Fitting a nanobody to an acidic and greasy patch on a GIY-YIG nuclease

A surface that puts glutamates beside leucines, valines and alanines poses an awkward chemical problem. Covering the nonpolar side chains pays, but stripping water from the neighboring carboxylates costs energy. This was the kind of site a nanobody faced on a GIY-YIG nuclease family protein from Rhizobiaceae. All structures and binding changes here came from computation, not experiment.

The target: MSGFVYAIESGGRVKIGYSAKPDQRFSKVASDAPFPCELLGYWPGTVADELDIHAKFNGIRVHGEWFAATAELLAFVAQHVVPTRKQTAMPRGCEPAASLIVKFGSVKELAEAAGTTIHAVGRWRREKGKGGTGGTIPHWHVEPILAAANERGLELTAADFFSAKLASQFEGAA

The starting nanobody, numbered sequentially along its chain: QVQLVESGGGLVQAEGSLRLSCLVSGDDIIYPYLGWYRQAPGKQREFVARILGTNVINYADSVRGRFTISKDNSKKTLYLQMGSLQPEDTAVYYCRLLYGGSYWGQGTQVTVSS

Predicted structure:
Amino acid sequence: MSGFVYAIESGGRVKIGYSAKPDQRFSKVASDAPFPCELLGYWPGTVADELDIHAKFNGIRVHGEWFAATAELLAFVAQHVVPTRKQTAMPRGCEPAASLIVKFGSVKELAEAAGTTIHAVGRWRREKGKGGTGGTIPHWHVEPILAAANERGLELTAADFFSAKLASQFEGAA
Amino acid sequence: QVQLVESGGGLVQAEGSLRLSCLVSGDDIIYPYLGWYRQAPGKQREFVARILGTNVINYADSVRGRFTISKDNSKKTLYLQMGSLQPEDTAVYYCRLLYGGSYWGQGTQVTVSS
Repeated sequence: MSGFVYAIESGGRVKIGYSAKPDQRFSKVASDAPFPCELLGYWPGTVADELDIHAKFNGIRVHGEWFAATAELLAFVAQHVVPTRKQTAMPRGCEPAASLIVKFGSVKELAEAAGTTIHAVGRWRREKGKGGTGGTIPHWHVEPILAAANERGLELTAADFFSAKLASQFEGAA
Repeated sequence: QVQLVESGGGLVQAEGSLRLSCLVSGDDIIYPYLGWYRQAPGKQREFVARILGTNVINYADSVRGRFTISKDNSKKTLYLQMGSLQPEDTAVYYCRLLYGGSYWGQGTQVTVSS
């Protein structure tokens, strides 16, 4: 069973910990902490990886598993949270279909939302010269996809089916 | 000592847009954590968006898809482009950095009328 090394910021300090369920662990840490907490991210790892990080940054340990939020530690965390599978799940293929696939999580999830096949969704992100639609979603799928987005709490509007602007949600800069 | 100065706030109609700026002064350091927070009247300060390192960006769910965070290291300025603004976005907006501790700007007021 794989686990995760996680980084939580609170009060200008960073906790480095290990959990199989880092989102649940964050909720617990945040509920118990005397200051607001922020989950900086997590990445696949082991208890040994956690211990190596604690040893590497021992000189800036404040208390327990909490370290000063120095530039070196923050840069280290940033390097590990990028590129994760979630961080590298950038849109691939023609827009807007490529970004819709990422927003729903997978080709399978978007196909289920649209009430269609994974092959059809695969064609939506493929170039016209290669047998695809060039990023265009057939108009009859728009309402089912919007309804599914609403049920899942995903922010999506009809305008998003006609432009590449969704891709900006996954970029590192504006 | 590092200082943060926000600007660009103001009064805007619902569905409008604003761009906030945060000037980081006092030294010539590229900070690996820069973020925006906001505090509405009677509420706790809440996270809006951050840049960690060069390109690790995260947004609060309530602003994802409407707000864009960016920075220009040459101008030592952090930006927040706010679009599709709603009355619920009314708050004082603060920029924040981490450098061995936490540093905050003075805040800039954003008011969204219906």

The target's Glu9, Glu38 and Leu40 lay on strands, with Ala71, Leu74 and Ala78 on a nearby helix. Each candidate was compared with the parent sequence, the best design up to that point.

The first candidate combined L52R and V56I in the nanobody's CDR2. Leu52 had rested against the target's Leu74 and Ala78, and Val56 against its Val81 and Val82. Predicted affinity fell sharply, and no reliable binding arrangement emerged. A charge on that nonpolar surface was a plausible cause, though neither replacement was tested alone.

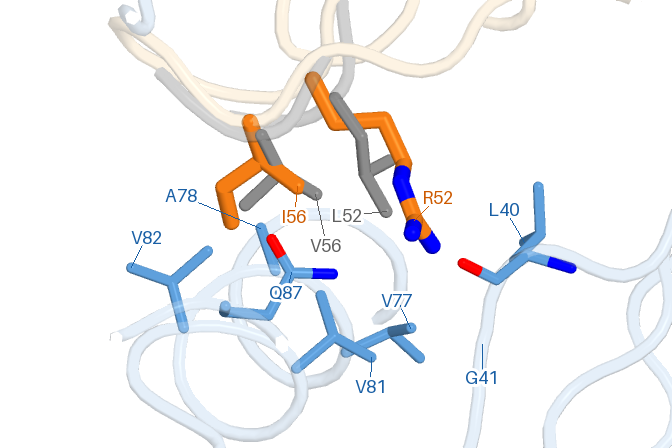
L52R and V56I near the target's Leu40, Ala78, Val81 and Val82, with old side chains gray, new ones orange and target residues blue. Dashes in these pictures mark polar contacts in a single prediction; the discussion ignores those that don't recur across predictions.

L52I changed only the branching of the side chain touching the target's Leu74 and Ala78. Predicted affinity decreased. The nanobody shifted, and isoleucine met Leu40 and Ala78 but missed Leu74, suggesting that shape mattered as well as greasiness.

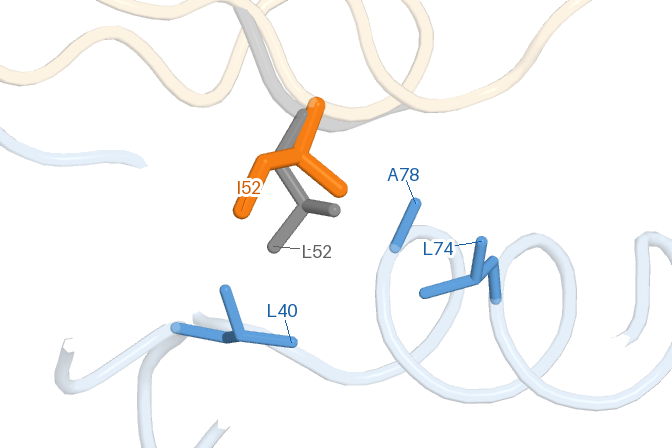
L52I beside the target's Leu40, Leu74 and Ala78.

G53E and I57A came together in CDR2, where Gly53 grazed the target's Ala78 and Ile57 made no lasting contact. The pair brought a large decrease in predicted affinity and left the docking uncertain. Glutamate may have crowded the helix, but the alanine could also have contributed.

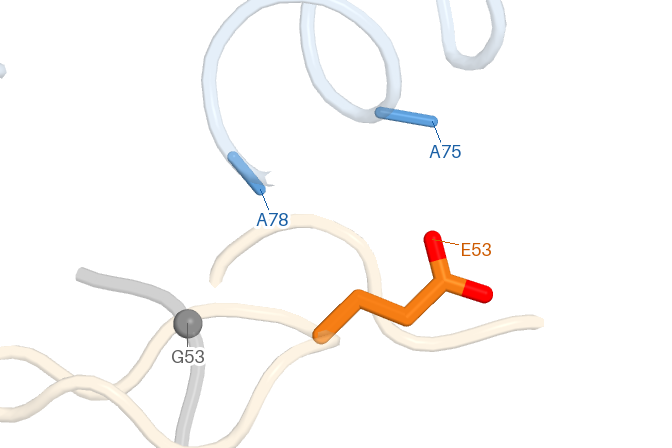
G53E near the target's Ala75 and Ala78.

G53P put a rigid ring in place of the same glycine beside the target's Ala78. Predicted affinity dropped steeply, with no dependable model of the complex. The loop may have needed glycine's small size or backbone freedom.

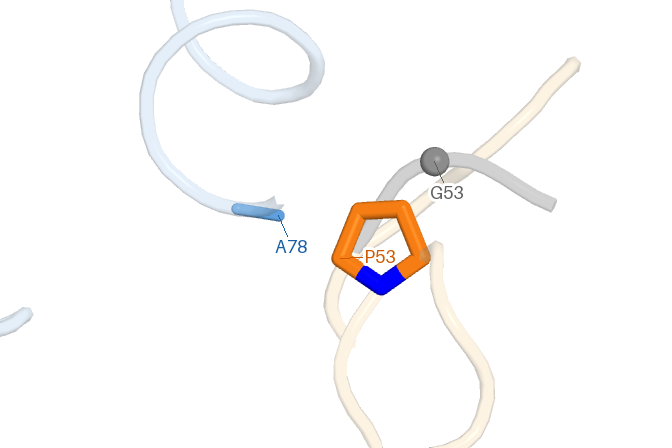
G53P beside the target's Ala78.

The next candidate paired L52F, at the leucine against the helix, with R96E in CDR3, where Arg96 formed salt bridges to the target's Glu9 and Glu38. Predicted affinity was much lower. The nanobody sat differently, with Phe52 against Leu40, Leu74, Val77 and Ala78, and Glu96 holding nothing. Offering an acid to acids probably outweighed any extra packing, although the effects were not separated.

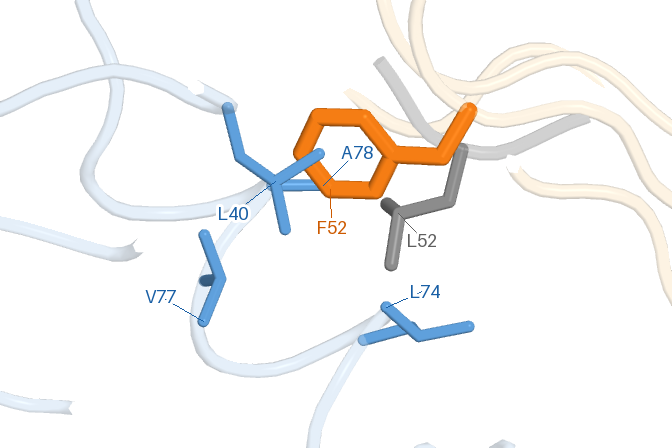
L52F among the target's Leu40, Leu74, Val77 and Ala78.

R96H and G100Y altered that arginine and the CDR3 glycine whose backbone hydrogen-bonded to the backbone of the target's Ala69. A large loss of predicted affinity followed, and no convincing complex formed. Histidine, shorter and mostly neutral, was probably a poor salt-bridge partner, while tyrosine's share remained unknown.

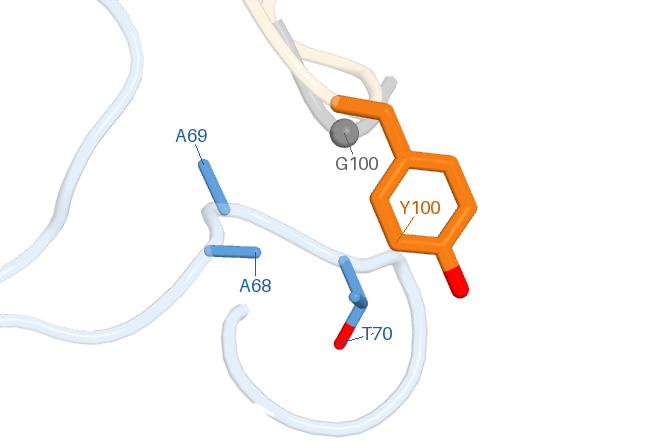
G100Y near the target's Ala68, Ala69 and Thr70.

L34M replaced a CDR1 leucine that had no steady contact with the target. Predicted affinity was essentially unchanged. Methionine also stayed out of the interface, though the nanobody shifted and its Pro32 reached the target's Ala75.

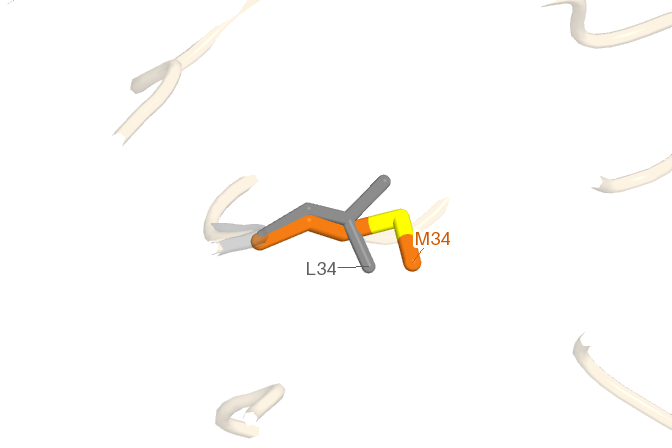
L34M, with no target residue close enough to show.

G100L added a side chain to the glycine bonded to the target's Ala69. Predicted affinity held about level. The backbone bond survived a shift in position, and the target's Thr70 and Gly12 gained contacts from the nanobody's Leu100 and Leu98, respectively. Val56, however, left the target's Val81 and Val82, so gains and losses may have canceled.

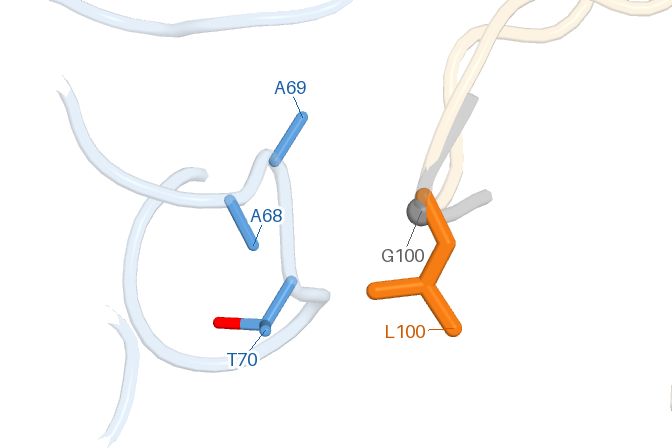
G100L beside the target's Ala68, Ala69 and Thr70.

R50I removed a CDR2 arginine that formed a salt bridge with the target's Glu38, hydrogen-bonded to the Leu39 backbone and lay against Leu40. Predicted affinity plunged, and the nanobody found no trustworthy placement. Isoleucine could supply nonpolar surface but neither polar interaction, which likely explained the loss.

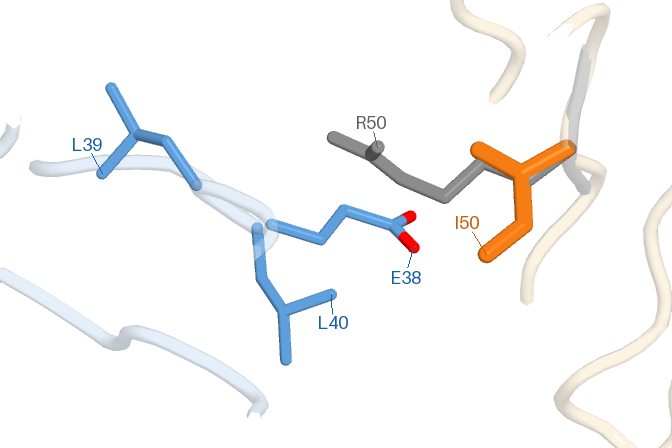
R50I near the target's Glu38, Leu39 and Leu40.

R50E reversed the charge of that same partner of the target's Glu38. Here too, predicted affinity decreased greatly and the binding mode was unresolved. Both replacements pointed to a need for a long, positive hydrogen-bond donor, and glutamate presumably added repulsion.

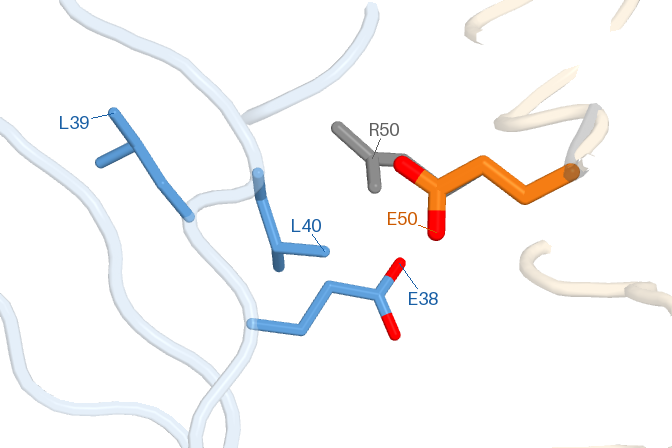
R50E near the target's Glu38, Leu39 and Leu40.

I30E and N55S changed the margins of the interface. Ile30 in CDR1 had no regular partner, and Asn55 in CDR2 only brushed the target's Val82. Predicted affinity increased, and this candidate became the parent sequence. Neither new residue touched the target consistently, so the contacts did not explain the gain, nor could either replacement take sole credit.

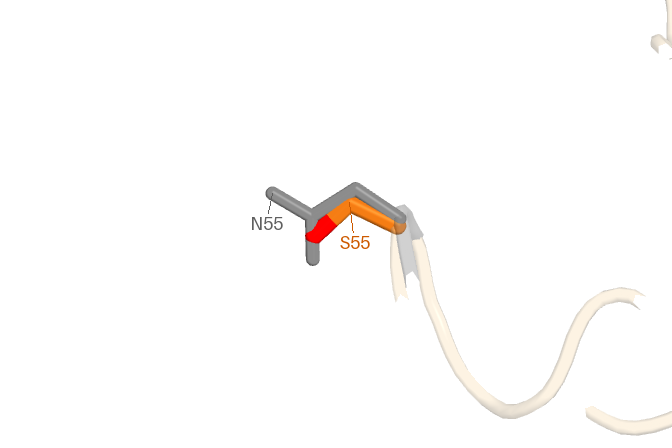
N55S, with no target residue close enough to show.

L98N and G100I were both in CDR3, where Leu98 leaned on the target's Glu9 and Leu74 and Gly100 bonded to Ala69. Predicted affinity suffered a large decrease, with no credible docked structure. Since position 100 had accepted leucine, the lost packing at 98 was a reasonable suspect, though isoleucine's branching near the backbone might also have hurt.

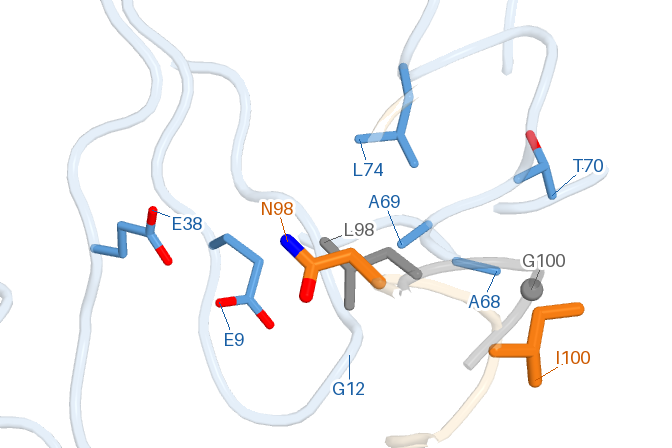
L98N and G100I near the target's Glu9, Ala69, Thr70 and Leu74.

Y31L exchanged a CDR1 tyrosine that lacked any persistent target contact. Predicted affinity rose, and the replacement joined the parent sequence. Leu31 did not engage the target either, but neighboring Glu30 now touched the target's Ala71, while Leu98 lost its contact with Leu74. The benefit may have been indirect, through the way the loop settled.

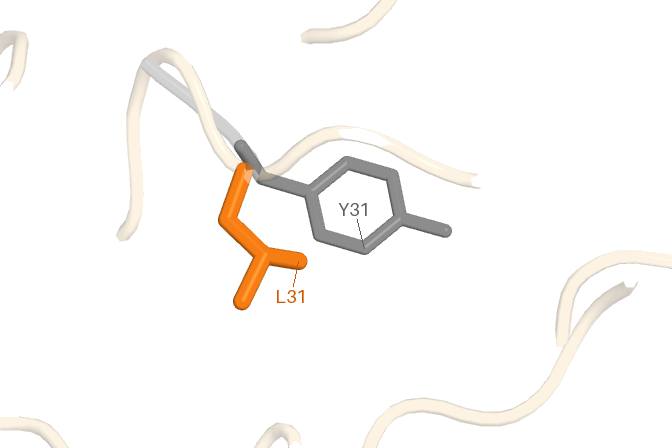
Y31L, with no target residue close enough to show.

L52I was tried on this new parent sequence, whose Leu52 still met the target's Leu74 and Ala78. Once more, predicted affinity went down. Isoleucine again traded Leu74 for Leu40, supporting the idea that leucine's shape suited the helix better.

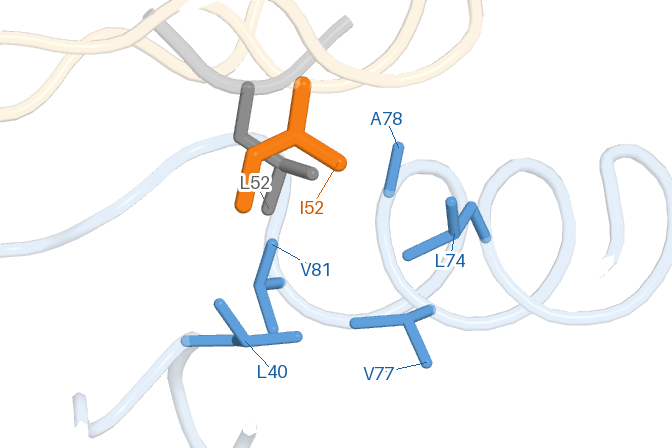
L52I among the target's Leu40, Leu74, Val77, Ala78 and Val81.

P32V and L98R replaced the CDR1 proline against the target's Ala71 and Leu74 and the CDR3 leucine against Glu9. The result was a steep decrease in predicted affinity, without a well-defined complex. Arginine might have seemed a natural partner for Glu9, but it may have fitted badly with Arg96 already there. Valine's role was not isolated.

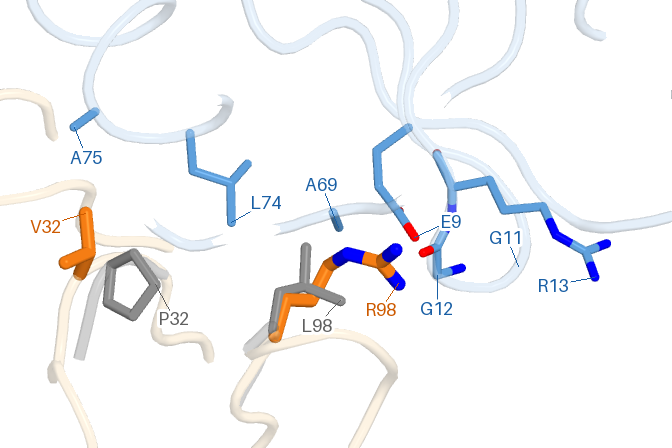
P32V and L98R near the target's Glu9, Gly12, Ala69 and Leu74.

Another candidate combined L98R, at the same leucine, with Y33F in CDR1. Tyr33 had hydrogen-bonded to the target's Glu38 and covered Leu40. Predicted affinity fell heavily, leaving no secure placement. Phenylalanine lacked the hydroxyl for that bond, but Arg98 was common to this loss and the previous one, so either could have been responsible.

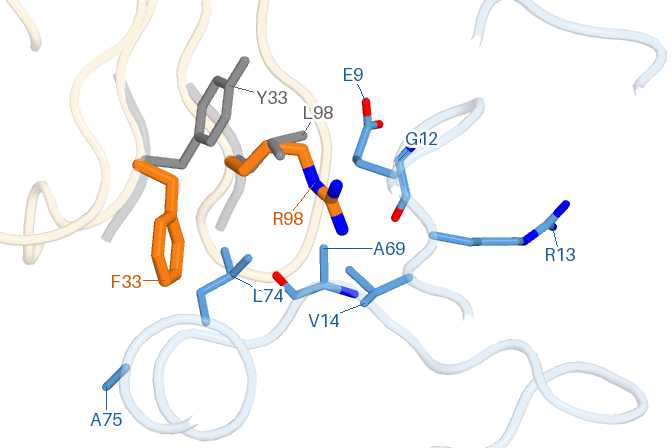
Y33F and L98R, with the target's Glu9, Gly12, Ala69 and Leu74.

P32Q swapped the proline on the target's Ala71 and Leu74 for a flexible, polar residue. Predicted affinity barely moved. Glutamine kept both contacts and added Ala75, while the nanobody's Tyr33 reached Leu74 and its Leu98 reached Ala69 and Leu74. The ring seemed dispensable, but the extra contacts brought no clear benefit, and the parent sequence stayed.

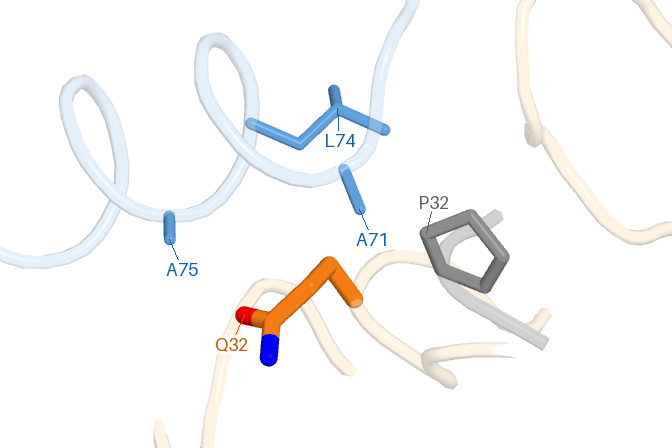
P32Q beside the target's Ala71, Leu74 and Ala75.

E30R reversed the charge of the CDR1 glutamate touching the target's Ala71. Predicted affinity decreased drastically, and the complex could not be modeled with confidence. Losing a contact with alanine hardly explained this, so arginine's bulk or charge may have disturbed the loop or its approach.

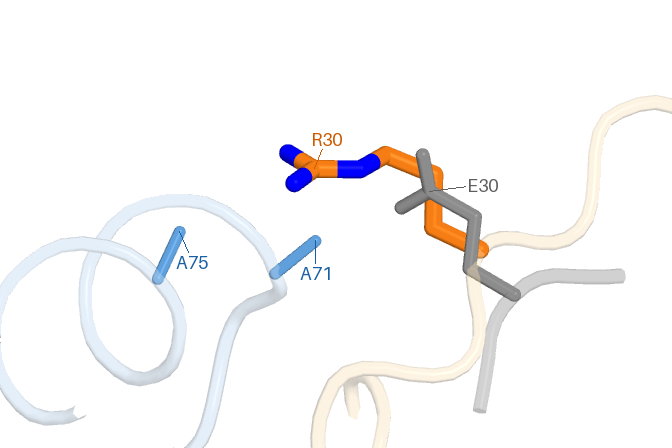
E30R near the target's Ala71 and Ala75.

The best design overall carried I30E, Y31L and N55S. Its predicted affinity exceeded that of the start, and its modeled interface was moderately confident.

Its sequence: QVQLVESGGGLVQAEGSLRLSCLVSGDDIELPYLGWYRQAPGKQREFVARILGTSVINYADSVRGRFTISKDNSKKTLYLQMGSLQPEDTAVYYCRLLYGGSYWGQGTQVTVSS

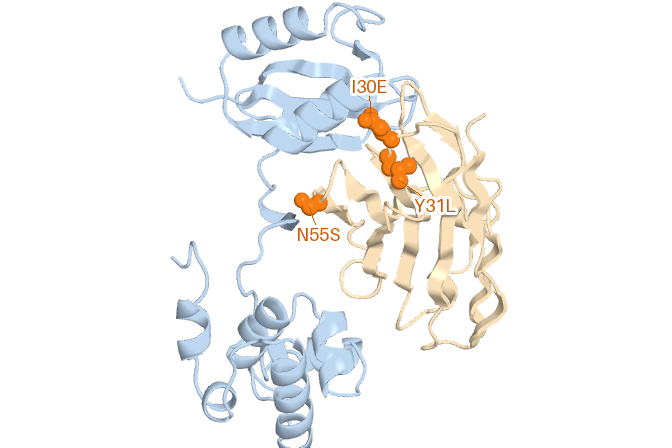
The final complex, with the target pale blue, the nanobody pale orange and side chains that differ from the start as orange spheres.

For this target, the predictions favored a binder that met the acids with positive charge and hydrogen-bond donors. Arg50 paired with the target's Glu38 and the Leu39 backbone, and Arg96 bridged Glu9 and Glu38. The nanobody's Tyr33 and framework Tyr37 also hydrogen-bonded to Glu38, with Phe47 packed alongside. Against the target's helix, the predictions favored leucine at nanobody position 52, supported by Val56 and by proline or glutamine at 32. In CDR3 they favored keeping Leu98, though it was only ever changed in pairs, and glycine or leucine at 100, with its backbone bonded to the target's Ala69.

The models argued against removing either arginine, replacing Gly53, putting isoleucine at 52, or adding arginine at 30 and probably at 52 or 98. The predicted gains came from the margins, with Glu30 and Ser55 together and then Leu31, while the central contacts stayed largely intact.